Side-chain swaps in a minibinder for ThiS

The target is the sulfur carrier protein ThiS from Xanthomonadaceae.

Target sequence: MKLMSHFLPMNIQLNGQCRRIPETSSIAGLLAEEGFSERRVAVEVNGEIVPRTLHLNYVLREGDRVEIVHALGGG

Starting minibinder sequence: SVFDLLSPLAGAKSDKDQKNGAEAVIAAVKAESSEVIKARVAVFVSRLMRKVPKSSDIYKQLGKTLNATLKQLQ

Predicted structure:
Amino acid sequence: MKLMSHFLPMNIQLNGQCRRIPETSSIAGLLAEEGFSERRVAVEVNGEIVPRTLHLNYVLREGDRVEIVHALGGG
Amino acid sequence: SVFDLLSPLAGAKSDKDQKNGAEAVIAAVKAESSEVIKARVAVFVSRLMRKVPKSSDIYKQLGKTLNATLKQLQ
Repeated sequence: MKLMSHFLPMNIQLNGQCRRIPETSSIAGLLAEEGFSERRVAVEVNGEIVPRTLHLNYVLREGDRVEIVHALGGG
Repeated sequence: SVFDLLSPLAGAKSDKDQKNGAEAVIAAVKAESSEVIKARVAVFVSRLMRKVPKSSDIYKQLGKTLNATLKQLQ
């Protein structure tokens, strides 16, 4: 069914690396793609912390600088 | 939103109810600020870890700090 919708990728920086994601992706959507939906994470966009309560409705934009920080196994 | 934080005050009819509403708003603001500070520390530590060798003792200690900080998030 992807063939019935047209989405354009956009570029963000994720943890210092360029990443292509669909236009209109939310922070919650990005976290789900990365496998962190049910994990304790810290998210910063363009220098500002985005609290968990805002992840679902925060729409990322072209060129956003995103940091997603999660717990490391084995330290 | 800030309007959600003000709802208890809008319904208050007595001085005691107004004071209780104000205390709830102040507590909610303090809790949000604490979560933001913890998250900001986590992001800062994560950035430092990218600048040091993963085999170093500093990297290991920063990782422990990161995990402890993230464990305190809601």

All structures and binding effects here are computed predictions, not measurements.

The first mutant makes the swap Lys60Asn in the starting binder, our initial baseline. Lys60 sits on helix 4 and has no lasting contact with the target. The swap seems inconsequential for predicted binding. Asn60 makes no steady contact either, which probably explains the tie, and the baseline keeps its lysine.

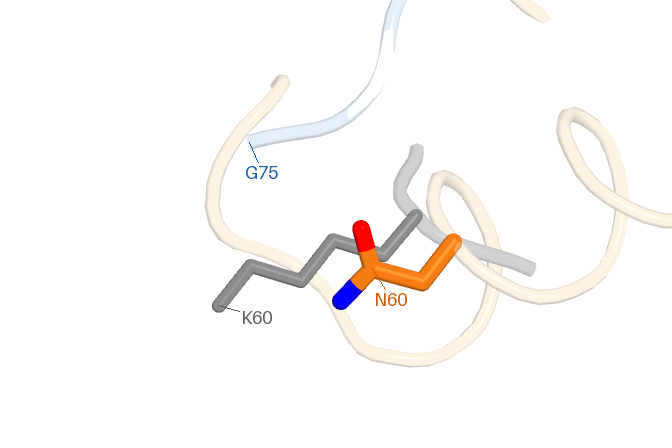
Lys60Asn with target Gly75, showing the old side chain in gray, the new one in orange and the target in blue. The close-ups each come from a single predicted structure, whose polar contacts are dashed; the discussion ignores those that don't recur across predictions.

Next comes Ser46Arg, on helix 3, where the serine rests against target Val69. In silico, affinity improves over the baseline. Arg46 keeps Val69 and also reaches target Leu72, suggesting that its long carbon stem covers greasy surface that serine cannot. Elsewhere, binder Gln74 gains a backbone hydrogen bond to target Arg52, and binder Arg47 lets go of target Glu67. This mutant becomes the baseline.

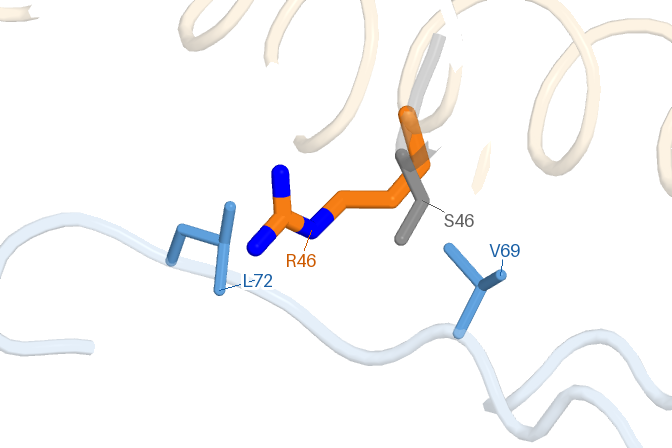
Ser46Arg beside target Val69 and Leu72.

Lys71Glu reverses a charge on helix 4, at a residue whose backbone hydrogen-bonds to target Arg40. The binder bearing it is predicted to stick about as well as the baseline. Glu71 makes the same bond, which needs no particular side chain, and that may be why little changes. The swap is set aside.

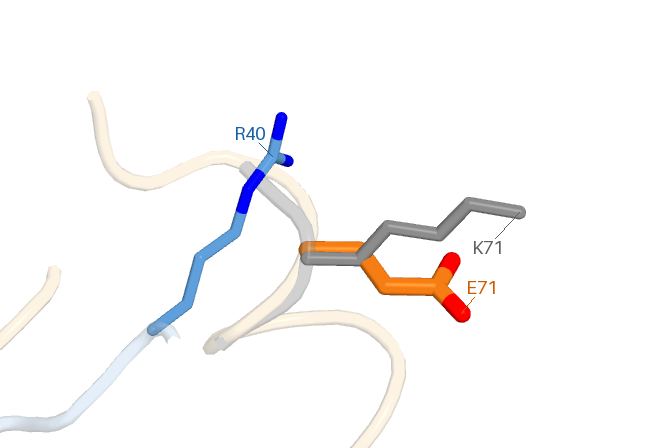
Lys71Glu next to target Arg40.

Glu32Trp, Arg40His and Asn67Tyr arrive together. Binder Glu32 touches target Pro51, binder Arg40 leans on target Ile49, and binder Asn67 meets target Ala71 while hydrogen-bonding to the backbone of target Leu72. Once these swaps are made, the modelled interaction is severely undermined. The binder cannot be placed reliably, so there are no contacts to tell us which swap is responsible. None is kept.

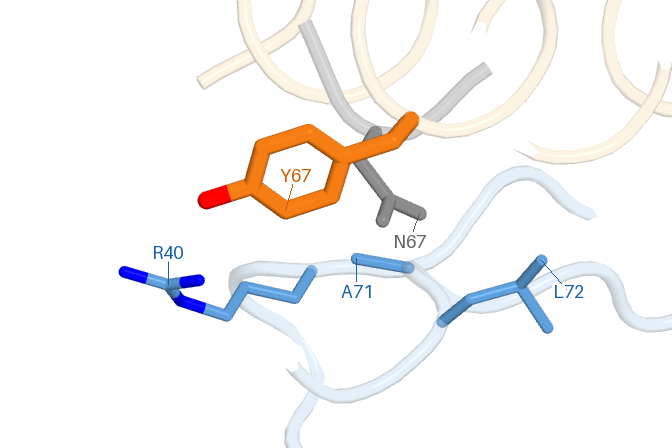
Asn67Tyr with target Arg40, Ala71 and Leu72.

Ala39Phe puts an aromatic ring on helix 3, where alanine's methyl group lies against target Ala42 and Ile49. The computed verdict is that it seems to hurt binding badly. No trustworthy bound arrangement emerges. A plausible reading is that the space suits a methyl group and cannot take a ring, and Ala39 stays.

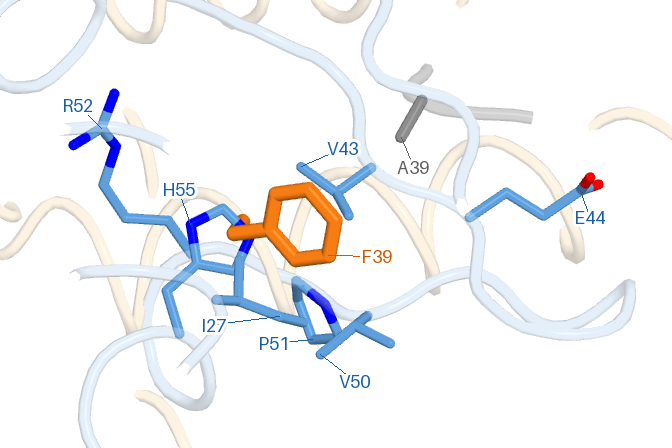
Ala39Phe, with the mutant laid onto the earlier design's pose, near target residues including Val43, Glu44, Val50 and Pro51.

Another mutant combines Glu32Asp, Arg46Thr and Leu73Ile. In the baseline, Glu32 meets target Pro51, Arg46 spans target Val69 and Leu72, and Leu73, in the binder's tail, covers target Ala42. Together the swaps seem highly unfavorable to predicted binding, and they are dropped. Asp32 loses contact, Thr46 reaches only Val69, and Ile73 just grazes target Val41. The tail's hydrogen bond to target Arg52 also disappears. Thinner packing is a likely cause, though no one swap can be blamed.

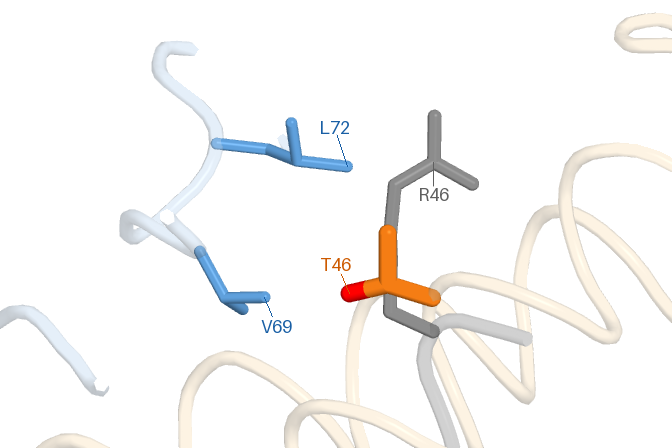
Arg46Thr beside target Val69 and Leu72.

Now take Ala39Gly, Leu66Phe and Asn67Tyr. Ala39 touches target Ala42 and Ile49, Leu66 touches target Val69 and Leu72, and Asn67 holds target Ala71 and the Leu72 backbone. In silico, affinity falls far below the baseline, which stands. The model finds no dependable way to seat this binder. Removing a methyl group or crowding helix 4 with rings could each matter, but the effects cannot be separated.

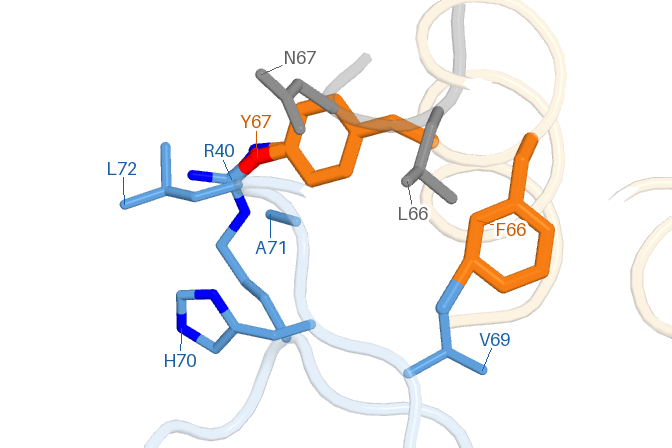
Asn67Tyr and Leu66Phe with target Arg40 and the stretch from Val69 to Leu72.

Glu32Gly removes the loop side chain that touches target Pro51. This binder is expected to hold on about as well as the baseline. Gly32 has no steady partner, so the proline contact appears dispensable. That hints that the earlier mutants involving position 32 suffered from their other swaps, although it says little about a bulky tryptophan. The baseline is unchanged.

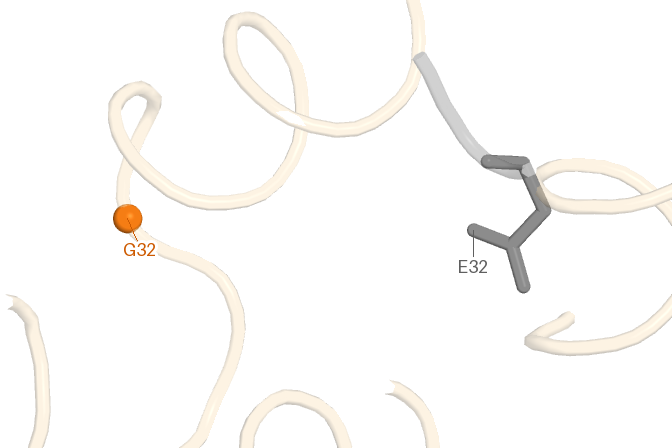
Glu32Gly, with the old binder laid onto the new pose and no target residue near enough to draw.

Ala39Ile, Arg46Lys and Leu73Glu go in as a set. The old residues touch, respectively, target Ala42 and Ile49, target Val69 and Leu72, and target Ala42. With the swaps in place, the predicted interaction is greatly weakened, and the set is discarded. The bound geometry is too uncertain to read. Extra bulk at 39 and a charge beside nonpolar Ala42 are both reasonable suspects.

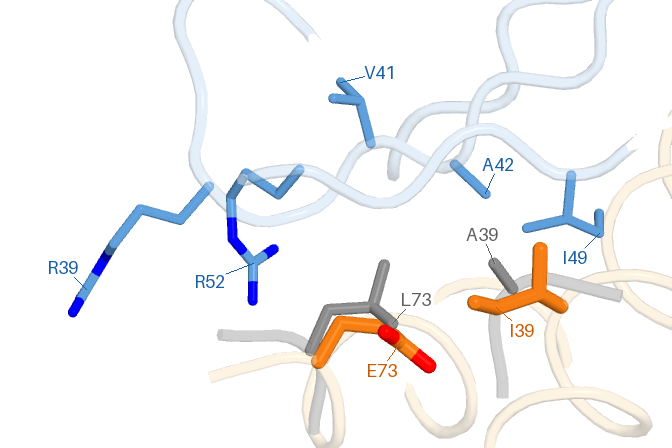
Ala39Ile and Leu73Glu among target residues including Val41, Ala42, Ile49 and Arg52.

The next mutant carries Arg50Val, Leu73Ala and Gln74Glu. Arg50 forms a salt bridge with target Glu67, Leu73 lies on target Ala42, and the Gln74 backbone bonds to target Arg52. By the prediction, this combination seems to hurt binding a great deal. Val50 and Ala73 have no stable contacts, and Glu74 only brushes target Arg40 and Arg52. Binder Leu70 and Lys71 pick up some packing, apparently too little to compensate, so the baseline stands.

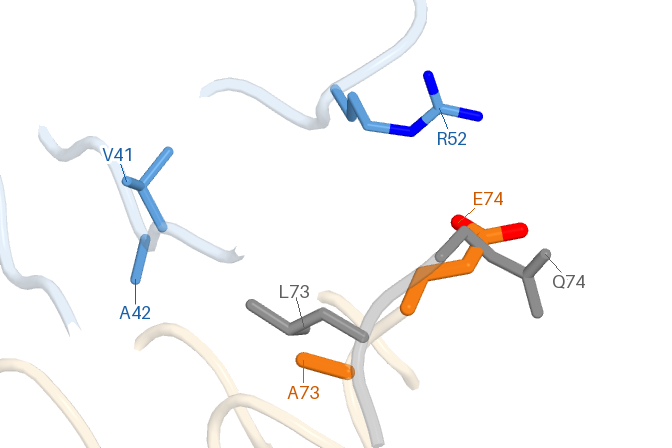
Gln74Glu and Leu73Ala with target Val41, Ala42 and Arg52.

Leu66Asn places a polar amide on helix 4, where leucine nestles against target Val69 and Leu72. It seems strongly unfavorable to modelled binding. Asn66 finds a hydrogen bond to the backbone of target His70 but gives up the nonpolar contacts. An amide already bonds well to water, so its new bond probably repays little of the lost hydrophobic burial. Leu66 stays.

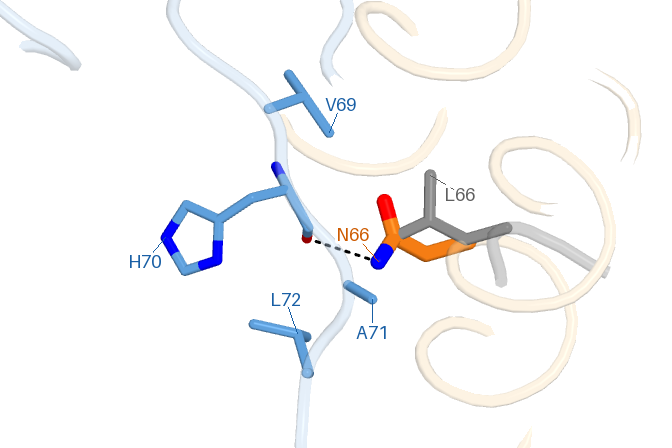
Leu66Asn along target Val69, His70, Ala71 and Leu72.

Arg50Lys, Leu70Ile and Lys71Glu are tried together. Arg50 pairs with target Glu67, Leu70 sits among target Val41, Val69, His70 and Ala71, and the Lys71 backbone bonds to target Arg40. Computed affinity improves over the baseline, and all three swaps are carried forward.

Lys50 only skims target Asn15 and Glu67, while the other changes center on target Arg40. Ile70 touches it in place of Val41, Glu71 forms a salt bridge with it, and the backbone of binder Leu73 hydrogen-bonds to it. A closer grip on this arginine may explain the gain. Lys71Glu alone was neutral and made no such bridge, so any benefit from it seems to depend on its companions.

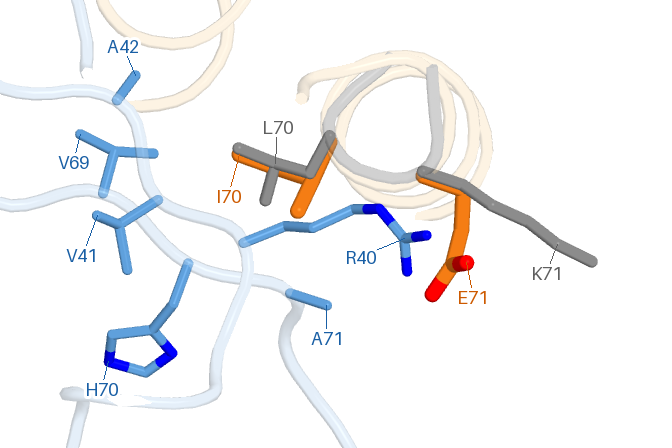
Leu70Ile and Lys71Glu with target Arg40 to Ala42 and Val69 to Ala71.

Ile70Tyr changes the residue now lodged among target Arg40, Val69, His70 and Ala71. The binder bearing tyrosine is predicted to stick far worse than the baseline. It has no convincing placement on the target, perhaps because the long, rigid ring outgrows a site that accepts leucine and isoleucine. Ile70 remains.

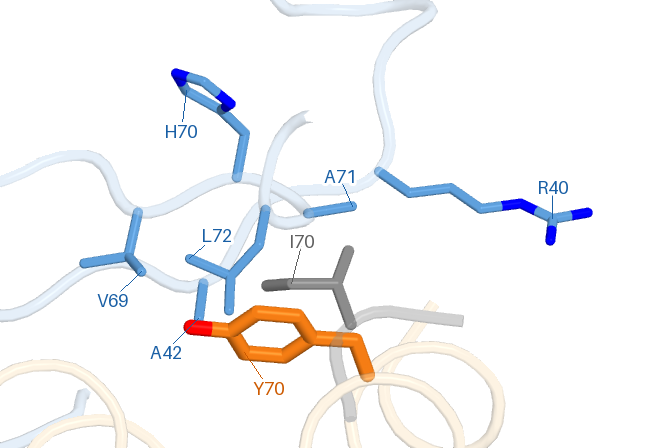
Ile70Tyr with target Arg40, Ala42 and Val69 to Leu72.

Arg47His alters a helix 3 residue that forms a salt bridge with target Glu44. Once it is made, the modelled interaction is strengthened, and this mutant becomes the baseline. His47 has no persistent target contact, so its own contacts do not explain the gain. In the new baseline, target Glu44 pairs with binder Arg40.

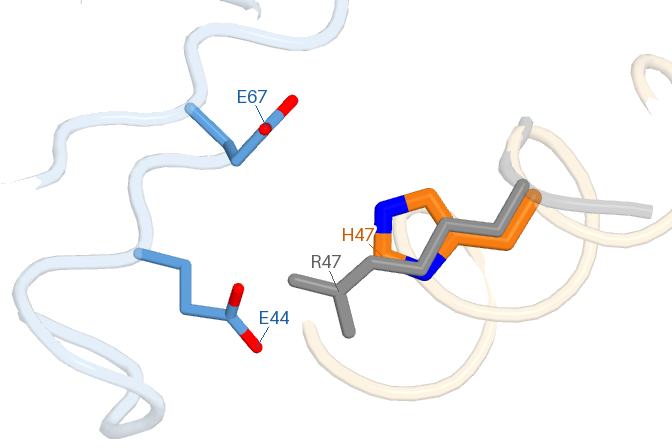
Arg47His near target Glu44 and Glu67.

Then come Val43Ile, His47Arg and Glu71Asp. Binder Val43 rests on target Glu44 and Val69, His47 has no steady partner, and Glu71 pairs with target Arg40. The computed verdict is that the trio seems to hurt binding, and it is not kept. Ile43 adds contact with target Ala42 and Arg47 bridges to target Glu44 and Glu67, but the shorter Asp71 hardly reaches target Arg40. Losing that pairing could be costly, as could undoing the previous swap.

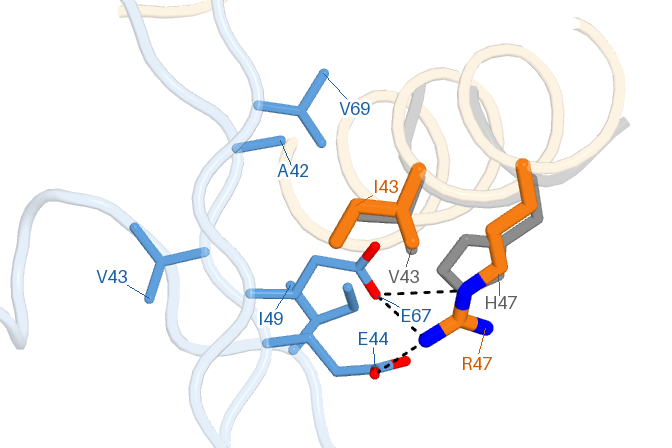
Val43Ile and His47Arg facing target residues including Ala42, Glu44, Glu67 and Val69.

Val36Leu, Arg40Phe and Met49Val all lie on helix 3. Val36 touches target Ile49 and Pro51, and Met49 touches target Leu72. Binder Arg40 pairs with target Glu44, bonds to the backbone of target Gly47 and leans on target Ile49. The swaps seem very unfavorable to predicted binding and are left behind. No reliable complex results. Phenylalanine cannot make arginine's polar bonds, but either of the other swaps may also contribute.

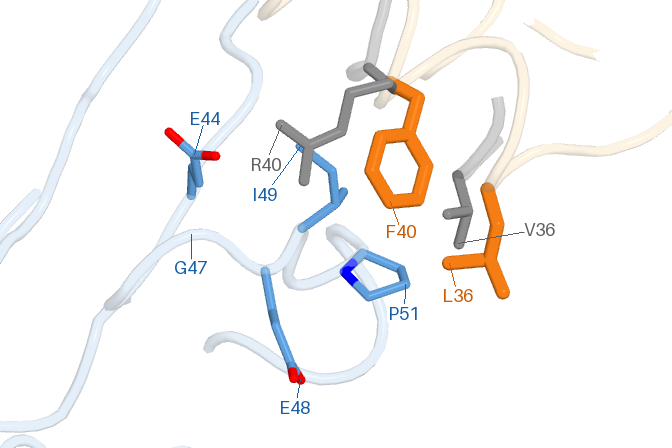
Arg40Phe and Val36Leu with target Glu44, Gly47, Glu48, Ile49 and Pro51.

Ile70Thr replaces a side chain that, in this baseline, touches target Arg40, Val41, Val69, His70 and Ala71. In silico, affinity declines steeply. Thr70 retains only His70. Threonine branches as isoleucine does but is smaller and polar, so the site appears to need enough nonpolar volume to fill it. The baseline keeps isoleucine.

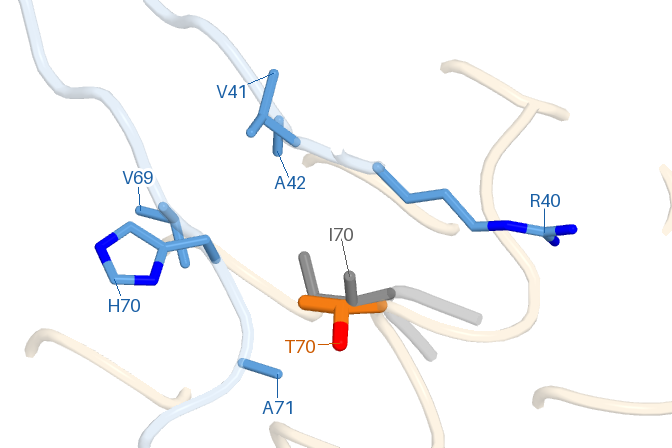
Ile70Thr with target Arg40 to Ala42 and Val69 to Ala71.

Ala39Phe is now tried in the current baseline, where the alanine still meets target Ala42 and Ile49. This binder is expected to stick much less well, and it is passed over. The ring touches those residues plus target Val43, Glu44, Glu67 and Val69, but the binder shifts. Its Val36 and Arg40 leave target Ile49 and its Val43 leaves target Glu44, while its Glu71 and Gln74 settle against target Arg40. The ring seems to win contacts at its neighbors' expense.

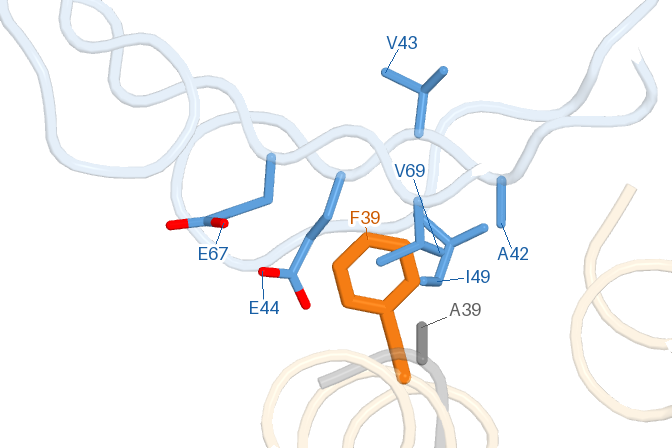
Ala39Phe, with the old binder laid onto the new pose, among target Ala42, Val43, Glu44, Ile49, Glu67 and Val69.

Ala39Leu offers a more flexible side chain at the same spot against target Ala42 and Ile49. Once it is made, the predicted interaction is sharply undermined. Leu39 keeps both partners and adds target Pro51, but binder Val36 loses target Ile49. Crowding is again the likely explanation, and alanine stays.

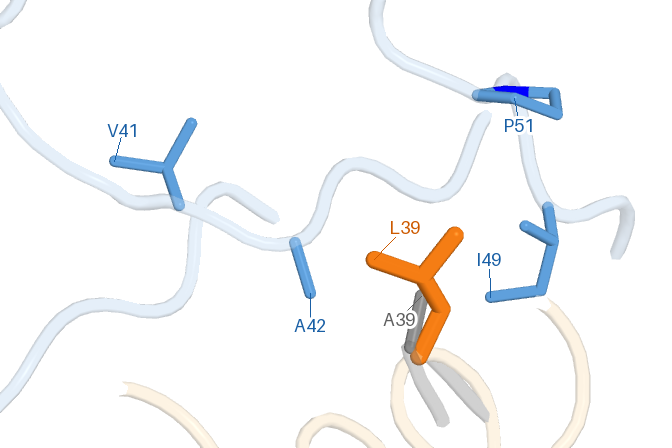
Ala39Leu with target Val41, Ala42, Ile49 and Pro51.

The best design overall is the baseline reached with Arg47His. It carries Ser46Arg, Arg47His, Arg50Lys, Leu70Ile and Lys71Glu, has a confidently modelled interface, and is predicted to bind far better than the start.

Final sequence: SVFDLLSPLAGAKSDKDQKNGAEAVIAAVKAESSEVIKARVAVFVRHLMKKVPKSSDIYKQLGKTLNATIEQLQ

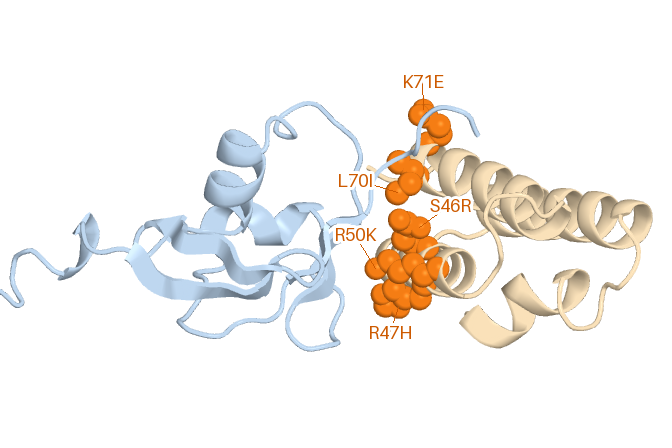
The whole final complex, with the target in pale blue, the binder in pale orange and side chains that differ from the start as orange spheres.

For ThiS, the predictions favor nonpolar side chains of the appropriate size over target Ala42, Ile49, Val69 and Leu72. On binder helix 3, that means alanine at 39, flanked in the best design by Val36 and Val43, and a long arginine at 46. On helix 4 it means leucine at 66 and isoleucine or leucine at 70. Binder Met49, Asn67 and Leu73 also line the interface, though they were only changed alongside other swaps.

Around this core, the favored design pairs binder Glu71 with target Arg40 and binder Arg40 with target Glu44, while the tail's backbone bonds to target Arg40 and Arg52. Histidine is preferred to arginine at binder position 47, and positions 32 and 60 each tolerate the lone swap tried there. The predictions argue against bulk at 39, a polar residue at 66, and either a large ring or a small polar side chain at 70. They also caution that an added contact or salt bridge need not mean tighter binding.